# Design review: a minibinder for bacteriophage lambda head decoration protein D

The target was bacteriophage lambda head decoration protein D from Firmicutes bacterium ADurb.Bin193.

Target sequence: MAAGTWTFTNTGRTSLIDGTFDIDGDTWKMALFLSTSNLGASSTTFAGVTNEHAAANGYSAGGIAITLTLAGTTTVTVDISSDPVWTASGGSIVARFAAIYEVAGNVLCYALLDDTPADVTATDGNTLTVAANASGVFTLA

Starting binder: DSDDDDDDDDLDLDPRSMARELAERAKGGNGPIVLWEDADGELQIKFANDEDEEDPELQRLVRRYKRKWRARRAARAA

The two are predicted to dock like this:
């Protein structure tokens, strides 16, 4: 009945530490994936993840650009400054996972949209929003 | 319960605005807030943890958003 948690990929975790990711300087997107995707903890590059939602029905290949921000001192929160919204058009958007990734780079993290698990369907004319919550995408304390 | 007075006039049904208002009141957790309109035209809101899904104050806000969404849909259909 709930959304799933954000899970770092193994490479995403390494990329946070080894200087590959520049959280508030790199170009980020959120993309949607079908239940048949190979997306998981062992995913590395975005390019290697299968079964992104087709570029149809209001979904564009690669998803929606997002900006990650840093806030706080003792606890640093990584947040999304403008949460992505897809508007279905000409058909439904049907997805199982969302992933945050650096453009032309590695996946940072992913989550089930419905942790039953189940697909979420936005029908023609309707929206799907995947927002950060009060703790952002993640924190470092 | 019928809390259909106050606050409903102040609710912004823009999805990003709803998400941020909900996020400010949620206890948080490690995961997204997911909002969509289902095939029946009903607003669906999911939080990434059971505490928020069971929080009465947050769920009152959720119910207010759903009521305003339903009213807007009914007005557009008329």

Nothing was measured: all structures and effects on binding were predicted by a model.

## A48→F

In the starting binder, the first reference, loop residue A48 rested against target A3. Against that reference, A48→F likely lost heavily on binding. The ring lay against target T5 instead, suggesting that the spot beside A3 suited only a small side chain.

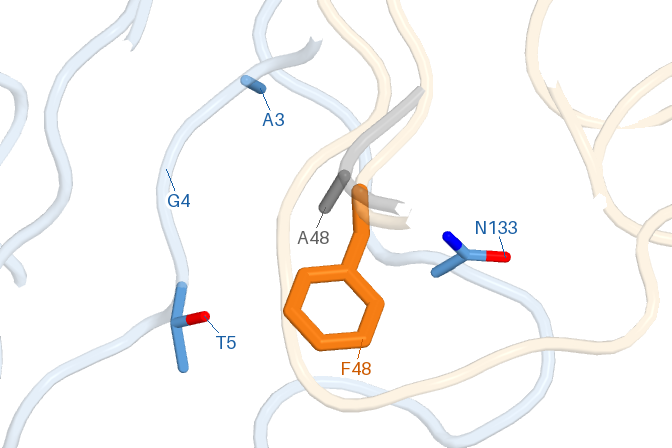
A48→F, with the old side chain gray, the new one orange, and target A3, G4, T5 and N133 blue. Throughout, dashed lines are the polar contacts of just the one model drawn; some don't hold up in repeat predictions, and the text doesn't count them.

## P15→M

P15, in the binder's first helix, touched target V85. Binding was evaluated for P15→M, which was predicted to hurt it. Methionine reached target T127 instead, and binder K46 left target M1. A flexible chain may have replaced proline's compact fit poorly.

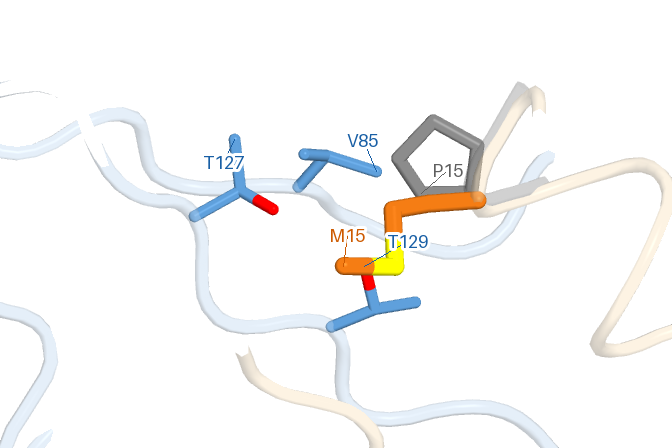
P15→M beside target V85, T127 and T129.

## I33→L

I33, in the binder's first strand, paired its backbone with target A131 and touched N133. Were the binder to take on I33→L, the expected result would be essentially unchanged binding. The backbone hydrogen bond survived and perhaps mattered more than the packing lost, both on N133 and between binder L35 and target T129. The reference kept I33.

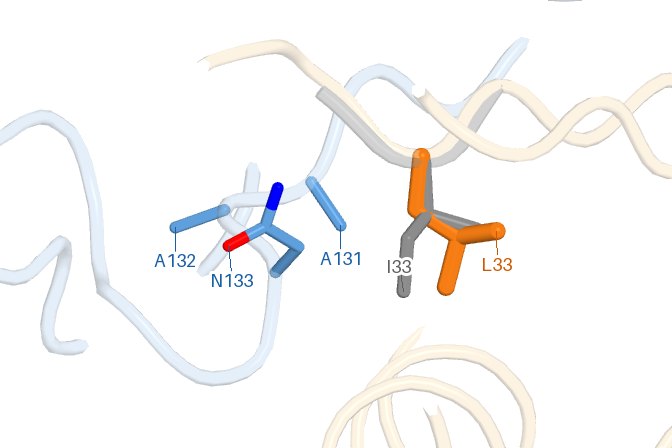
I33→L beside target A131, A132 and N133.

## L35→Y

On the same strand, L35 met target T129 through packing and a backbone hydrogen bond. Following L35→Y, predicted binding was sharply reduced. Tyrosine kept both interactions, so the contacts did not explain the loss.

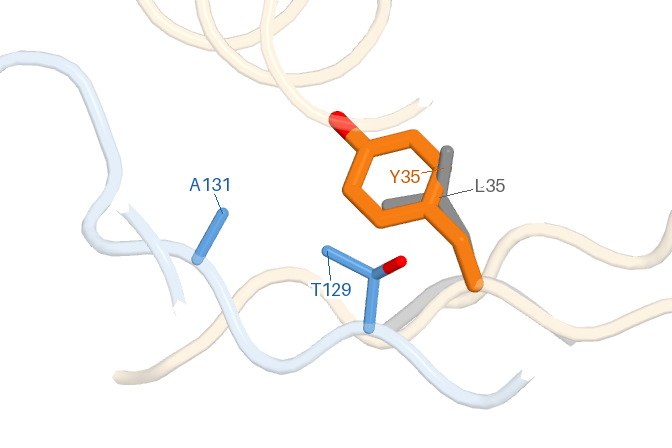
L35→Y beside target T129 and A131.

## D14→L/P15→M

Binder loop residue D14 had no stable target contact, while P15 touched target V85. Against the reference, D14→L/P15→M likely lost by a wide margin. L14 found no partner, and M15 shifted to target T127 and T129. Binder A23 gained a backbone bond to target A134, but R16 lost its bond to target S82. Aspartate often caps the start of a helix, so its removal may have compounded the cost of losing proline.

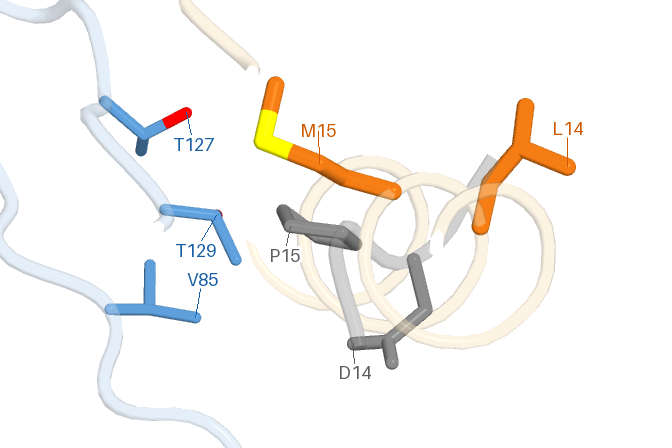
D14→L/P15→M with target V85, T127 and T129.

## L35→Q/A48→L

Binder L35 lay along target T129, and A48 against target A3. When evaluated, L35→Q/A48→L hurt modelled binding. Q35 kept the old contacts, L48 moved to target T5 as phenylalanine had, and binder W36 lost target L128. Bulk at 48 was again a plausible cause, although either edit could have been responsible.

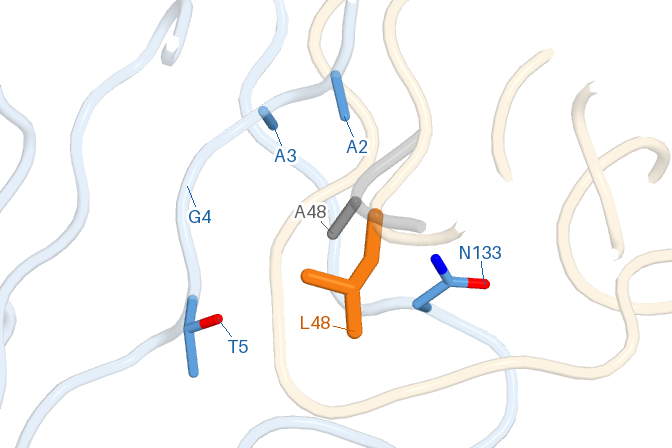
A48→L near target A3, T5 and N133.

## N30→V

Binder loop residue N30 touched target T5 and paired its backbone with W6. With N30→V, the predicted result was an improvement in binding. Valine only grazed target N133 and S135, but binder G29 gained hydrogen bonds to S135, and P32 traded target V130 for T5. The benefit probably came from the loop settling differently. This variant became the reference.

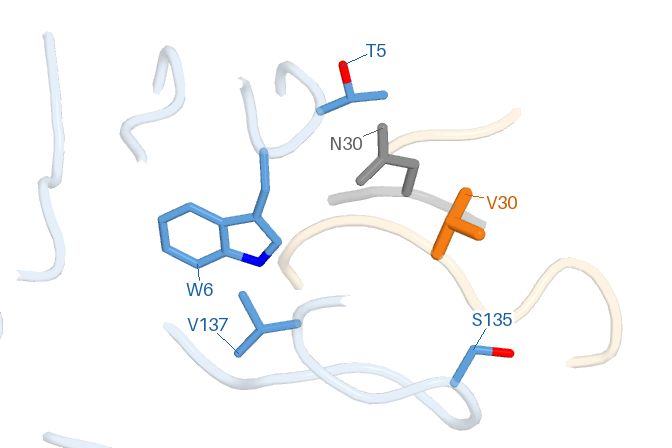
N30→V with target T5, W6 and S135.

## L35→I/K46→L

Binder L35 still paired with target T129, and K46, in the second strand, touched target M1 and A2. Following L35→I/K46→L, computed binding was enhanced. I35 kept only the backbone bond, while L46 extended its packing to target A3 and D114. Beta-branched isoleucine favors strands, and leucine plausibly suited the target's nonpolar N-terminus, but their contributions were not separated. Both edits entered the reference.

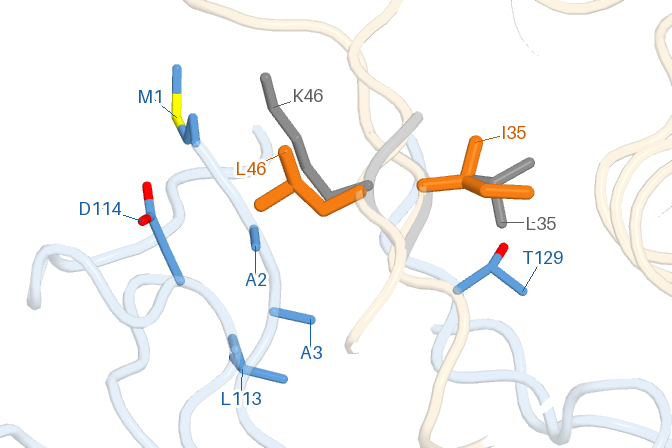
L35→I/K46→L with target M1, A2, A3, D114 and T129.

## R20→S

R20, on the binder's first helix, formed salt bridges with target D79 and D83 and hydrogen-bonded to the I80 backbone. Against the reference, R20→S likely tied on binding. Serine lost all of these, while binder P15 gained packing on target T127 and E37 a hydrogen bond to target N126. The salt bridges may barely have repaid the cost of shedding water. R20 stayed.

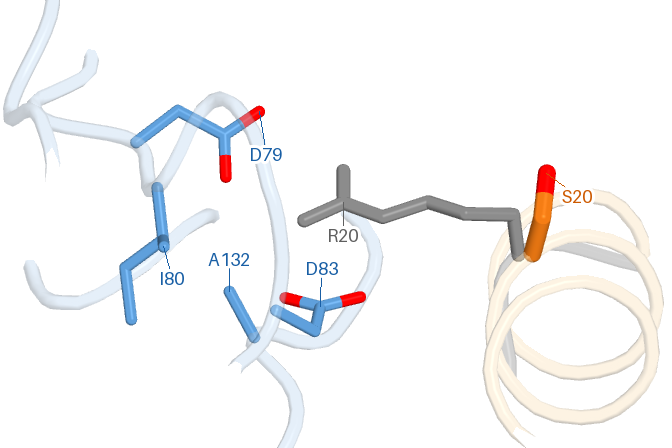
R20→S with target D79, I80 and D83.

## V34→L/I35→F

In the binder's first strand, V34 touched target L113 and I35 paired with target T129. Evaluation of V34→L/I35→F predicted severe harm to binding. L34 added target A3 and V130, and F35 leaned on T129, but binder L46 lost target A2 and A3. The larger residues may have crowded out better packing, consistent with the earlier tyrosine at 35.

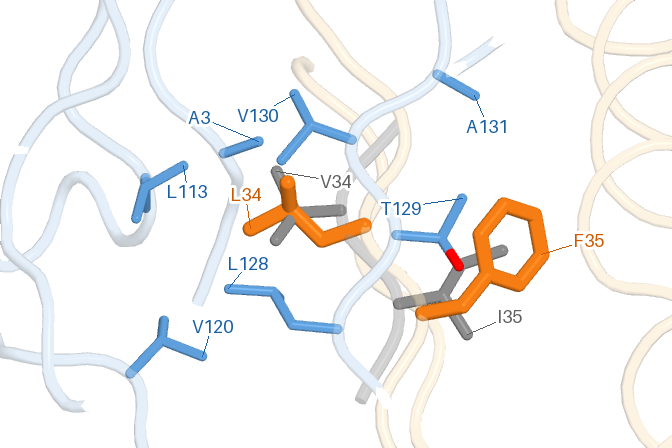
V34→L/I35→F with target A3, L113, T129 and V130.

## L46→N

Binder L46 lay against target M1, A2, A3 and D114. Were the binder to take on L46→N, little change in binding would be expected. Asparagine kept the N-terminal contacts and exchanged D114 for a hydrogen bond to the target's L113 backbone, which perhaps offset the lost nonpolar surface. The reference kept leucine.

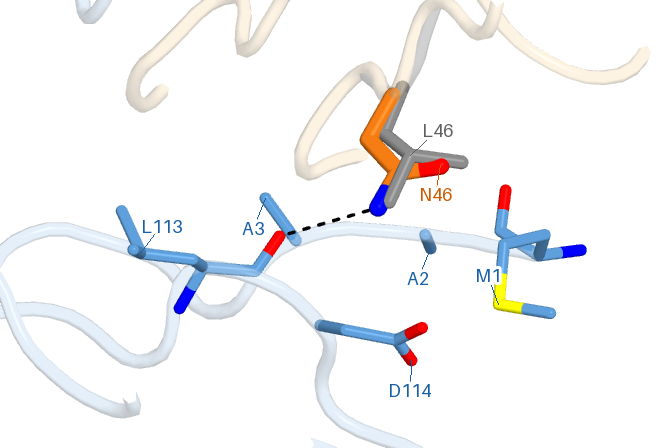
L46→N among target M1, A2, A3, L113 and D114.

## A26→R/G29→H

In the binder's loop, A26 skimmed target N133 and A134, while the G29 backbone bonded to target S135. Following A26→R/G29→H, predicted binding fell steeply. R26 remained peripheral, and H29 lost the S135 bonds, although binder G28 picked up a bond there. The loop may have needed glycine's backbone freedom, though arginine's share was unknown.

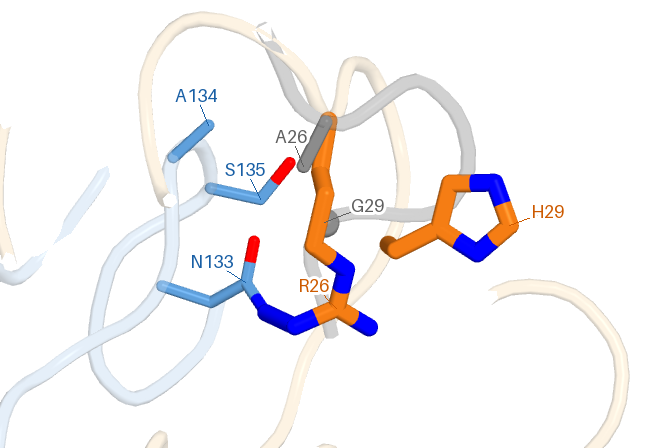
A26→R/G29→H beside target N133, A134 and S135.

## P32→L/I35→F

P32 opened the binder's first strand against target T5 and W6, and I35 paired with target T129. Against the reference, P32→L/I35→F likely lost badly. L32 bonded to the target's G4 backbone and touched W6, A111, L113 and V130, while F35 added packing on T129. Binder R16 lost target S82 and V85, suggesting that extra bulk on the strand disturbed the helix.

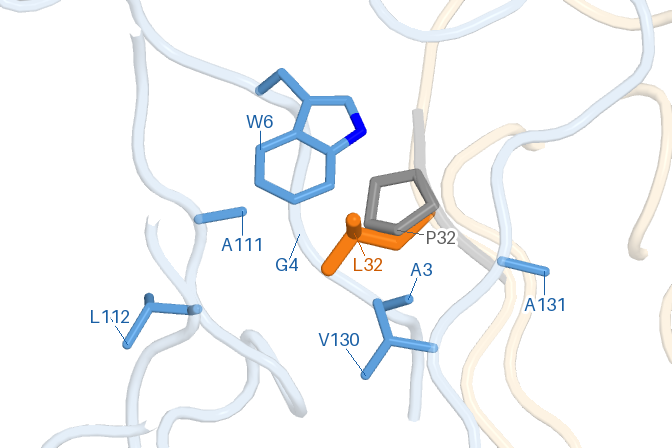
P32→L with target G4, W6, A111 and V130.

## R16→L/A19→L

On the binder's first helix, R16 hydrogen-bonded to target S82 and the D83 backbone and touched V85, while A19 brushed target D83 and A131. Binding was evaluated for R16→L/A19→L, which hurt it greatly in the model. L16 held no lasting contact, L19 met target T129, and binder R20 lost target D79 and I80. Leucine lacks arginine's reach and side-chain hydrogen bonds, but crowding at 19 could also have contributed.

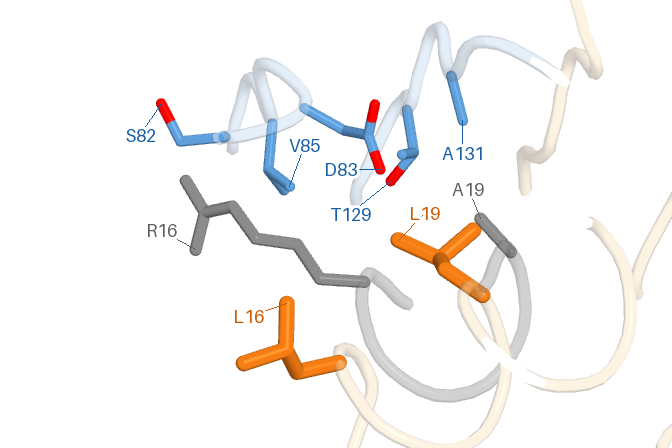
R16→L/A19→L with target S82, D83, V85 and T129.

## V30→N/L46→K

Binder V30 sat lightly by target N133 and S135, and L46 covered target M1 to A3 and D114. With V30→N/L46→K, the expected result was a large loss of binding. N30 paired with target W6 again, binder G29 released S135, and K46 touched only A2 and D114. Undoing the loop arrangement probably contributed, given the earlier result for N30→V alone.

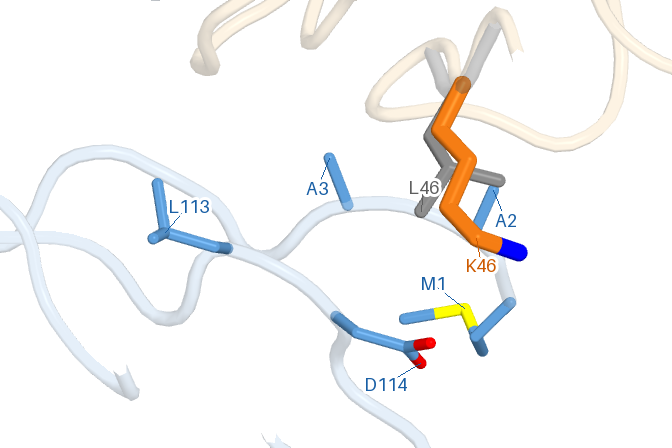
L46→K among target M1, A2, A3 and D114.

## G29→E

The backbone of binder G29 was hydrogen-bonded to target S135. Following G29→E, modelled binding was greatly reduced. E29 bonded through its backbone to target N133 instead, and binder D52 lost its own bond to N133. As with histidine, a side chain here seemed to disfavor the loop shape that held S135.

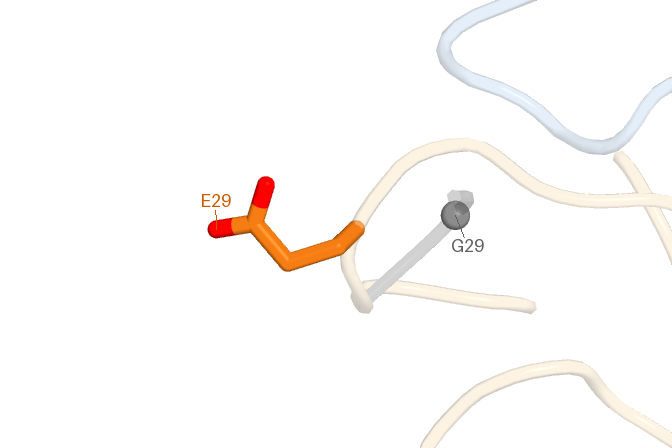
G29→E, with the old binder laid onto the new pose and no target residue near enough to draw.

## P32→L/E53→M

Binder P32 rested on target T5 and W6, while E53, in the second helix, hardly reached target M1 and A2. Against the reference, P32→L/E53→M likely lost heavily on binding. M53 stayed marginal, and L32 again reached target A111, L113 and V130, while binder A23 lost target N133 and G29 lost a bond to target S135. Proline's rigidity may have organized the adjoining loop, although P32→L was never tried alone.

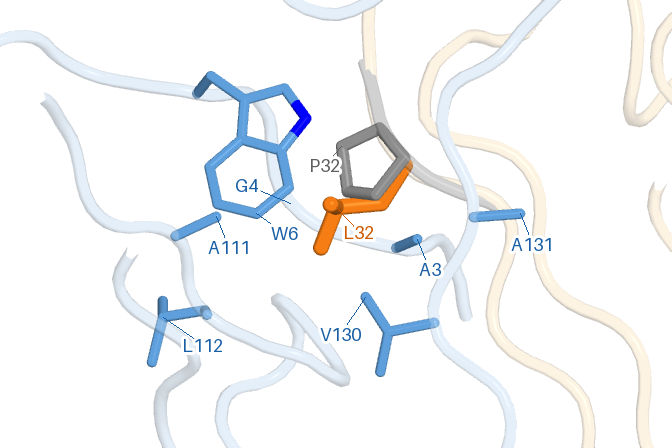
P32→L beside target G4, W6, A111 and V130.

## N30→V/L35→I/K46→L

The best design carried N30→V/L35→I/K46→L. It was predicted to bind far better than the start, with a confidently modelled interface.

Final binder: DSDDDDDDDDLDLDPRSMARELAERAKGGVGPIVIWEDADGELQILFANDEDEEDPELQRLVRRYKRKWRARRAARAA

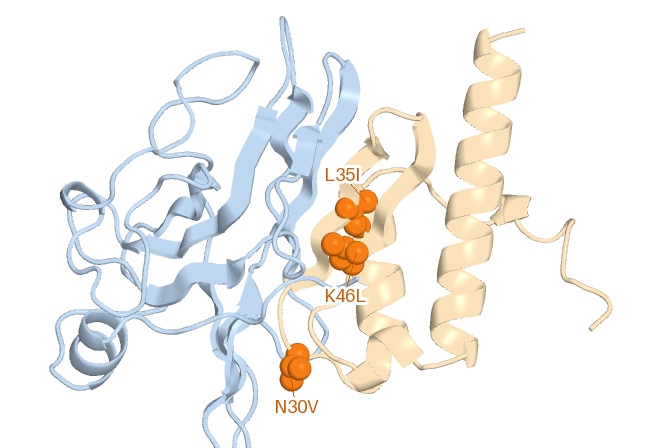
The final complex, with the target pale blue, the binder pale orange and the side chains of N30→V/L35→I/K46→L as orange spheres.

The predictions favored a binder strand paired with target A131 and T129 through I33 and I35, with nonpolar V34 and W36 against target L113, V120 and L128. Isoleucine or leucine served at 33 and 35, whereas every variant with an aromatic ring at 35 fared much worse. Just before these, they favored glycine at 29 to hold target S135, valine at 30, and proline at 32 against target T5 and W6.

On the binder's first helix, the favored design kept compact P15 against target V85 and long, polar R16 at target S82 and D83, while the salt bridges of R20 appeared dispensable. Beside the target's N-terminus, binder position 46 accepted leucine or asparagine, and 48 did best as alanine. The main things to avoid were a side chain at 29 and added bulk at 32, 35 or 48, since larger residues often gained contacts while predicted binding fell.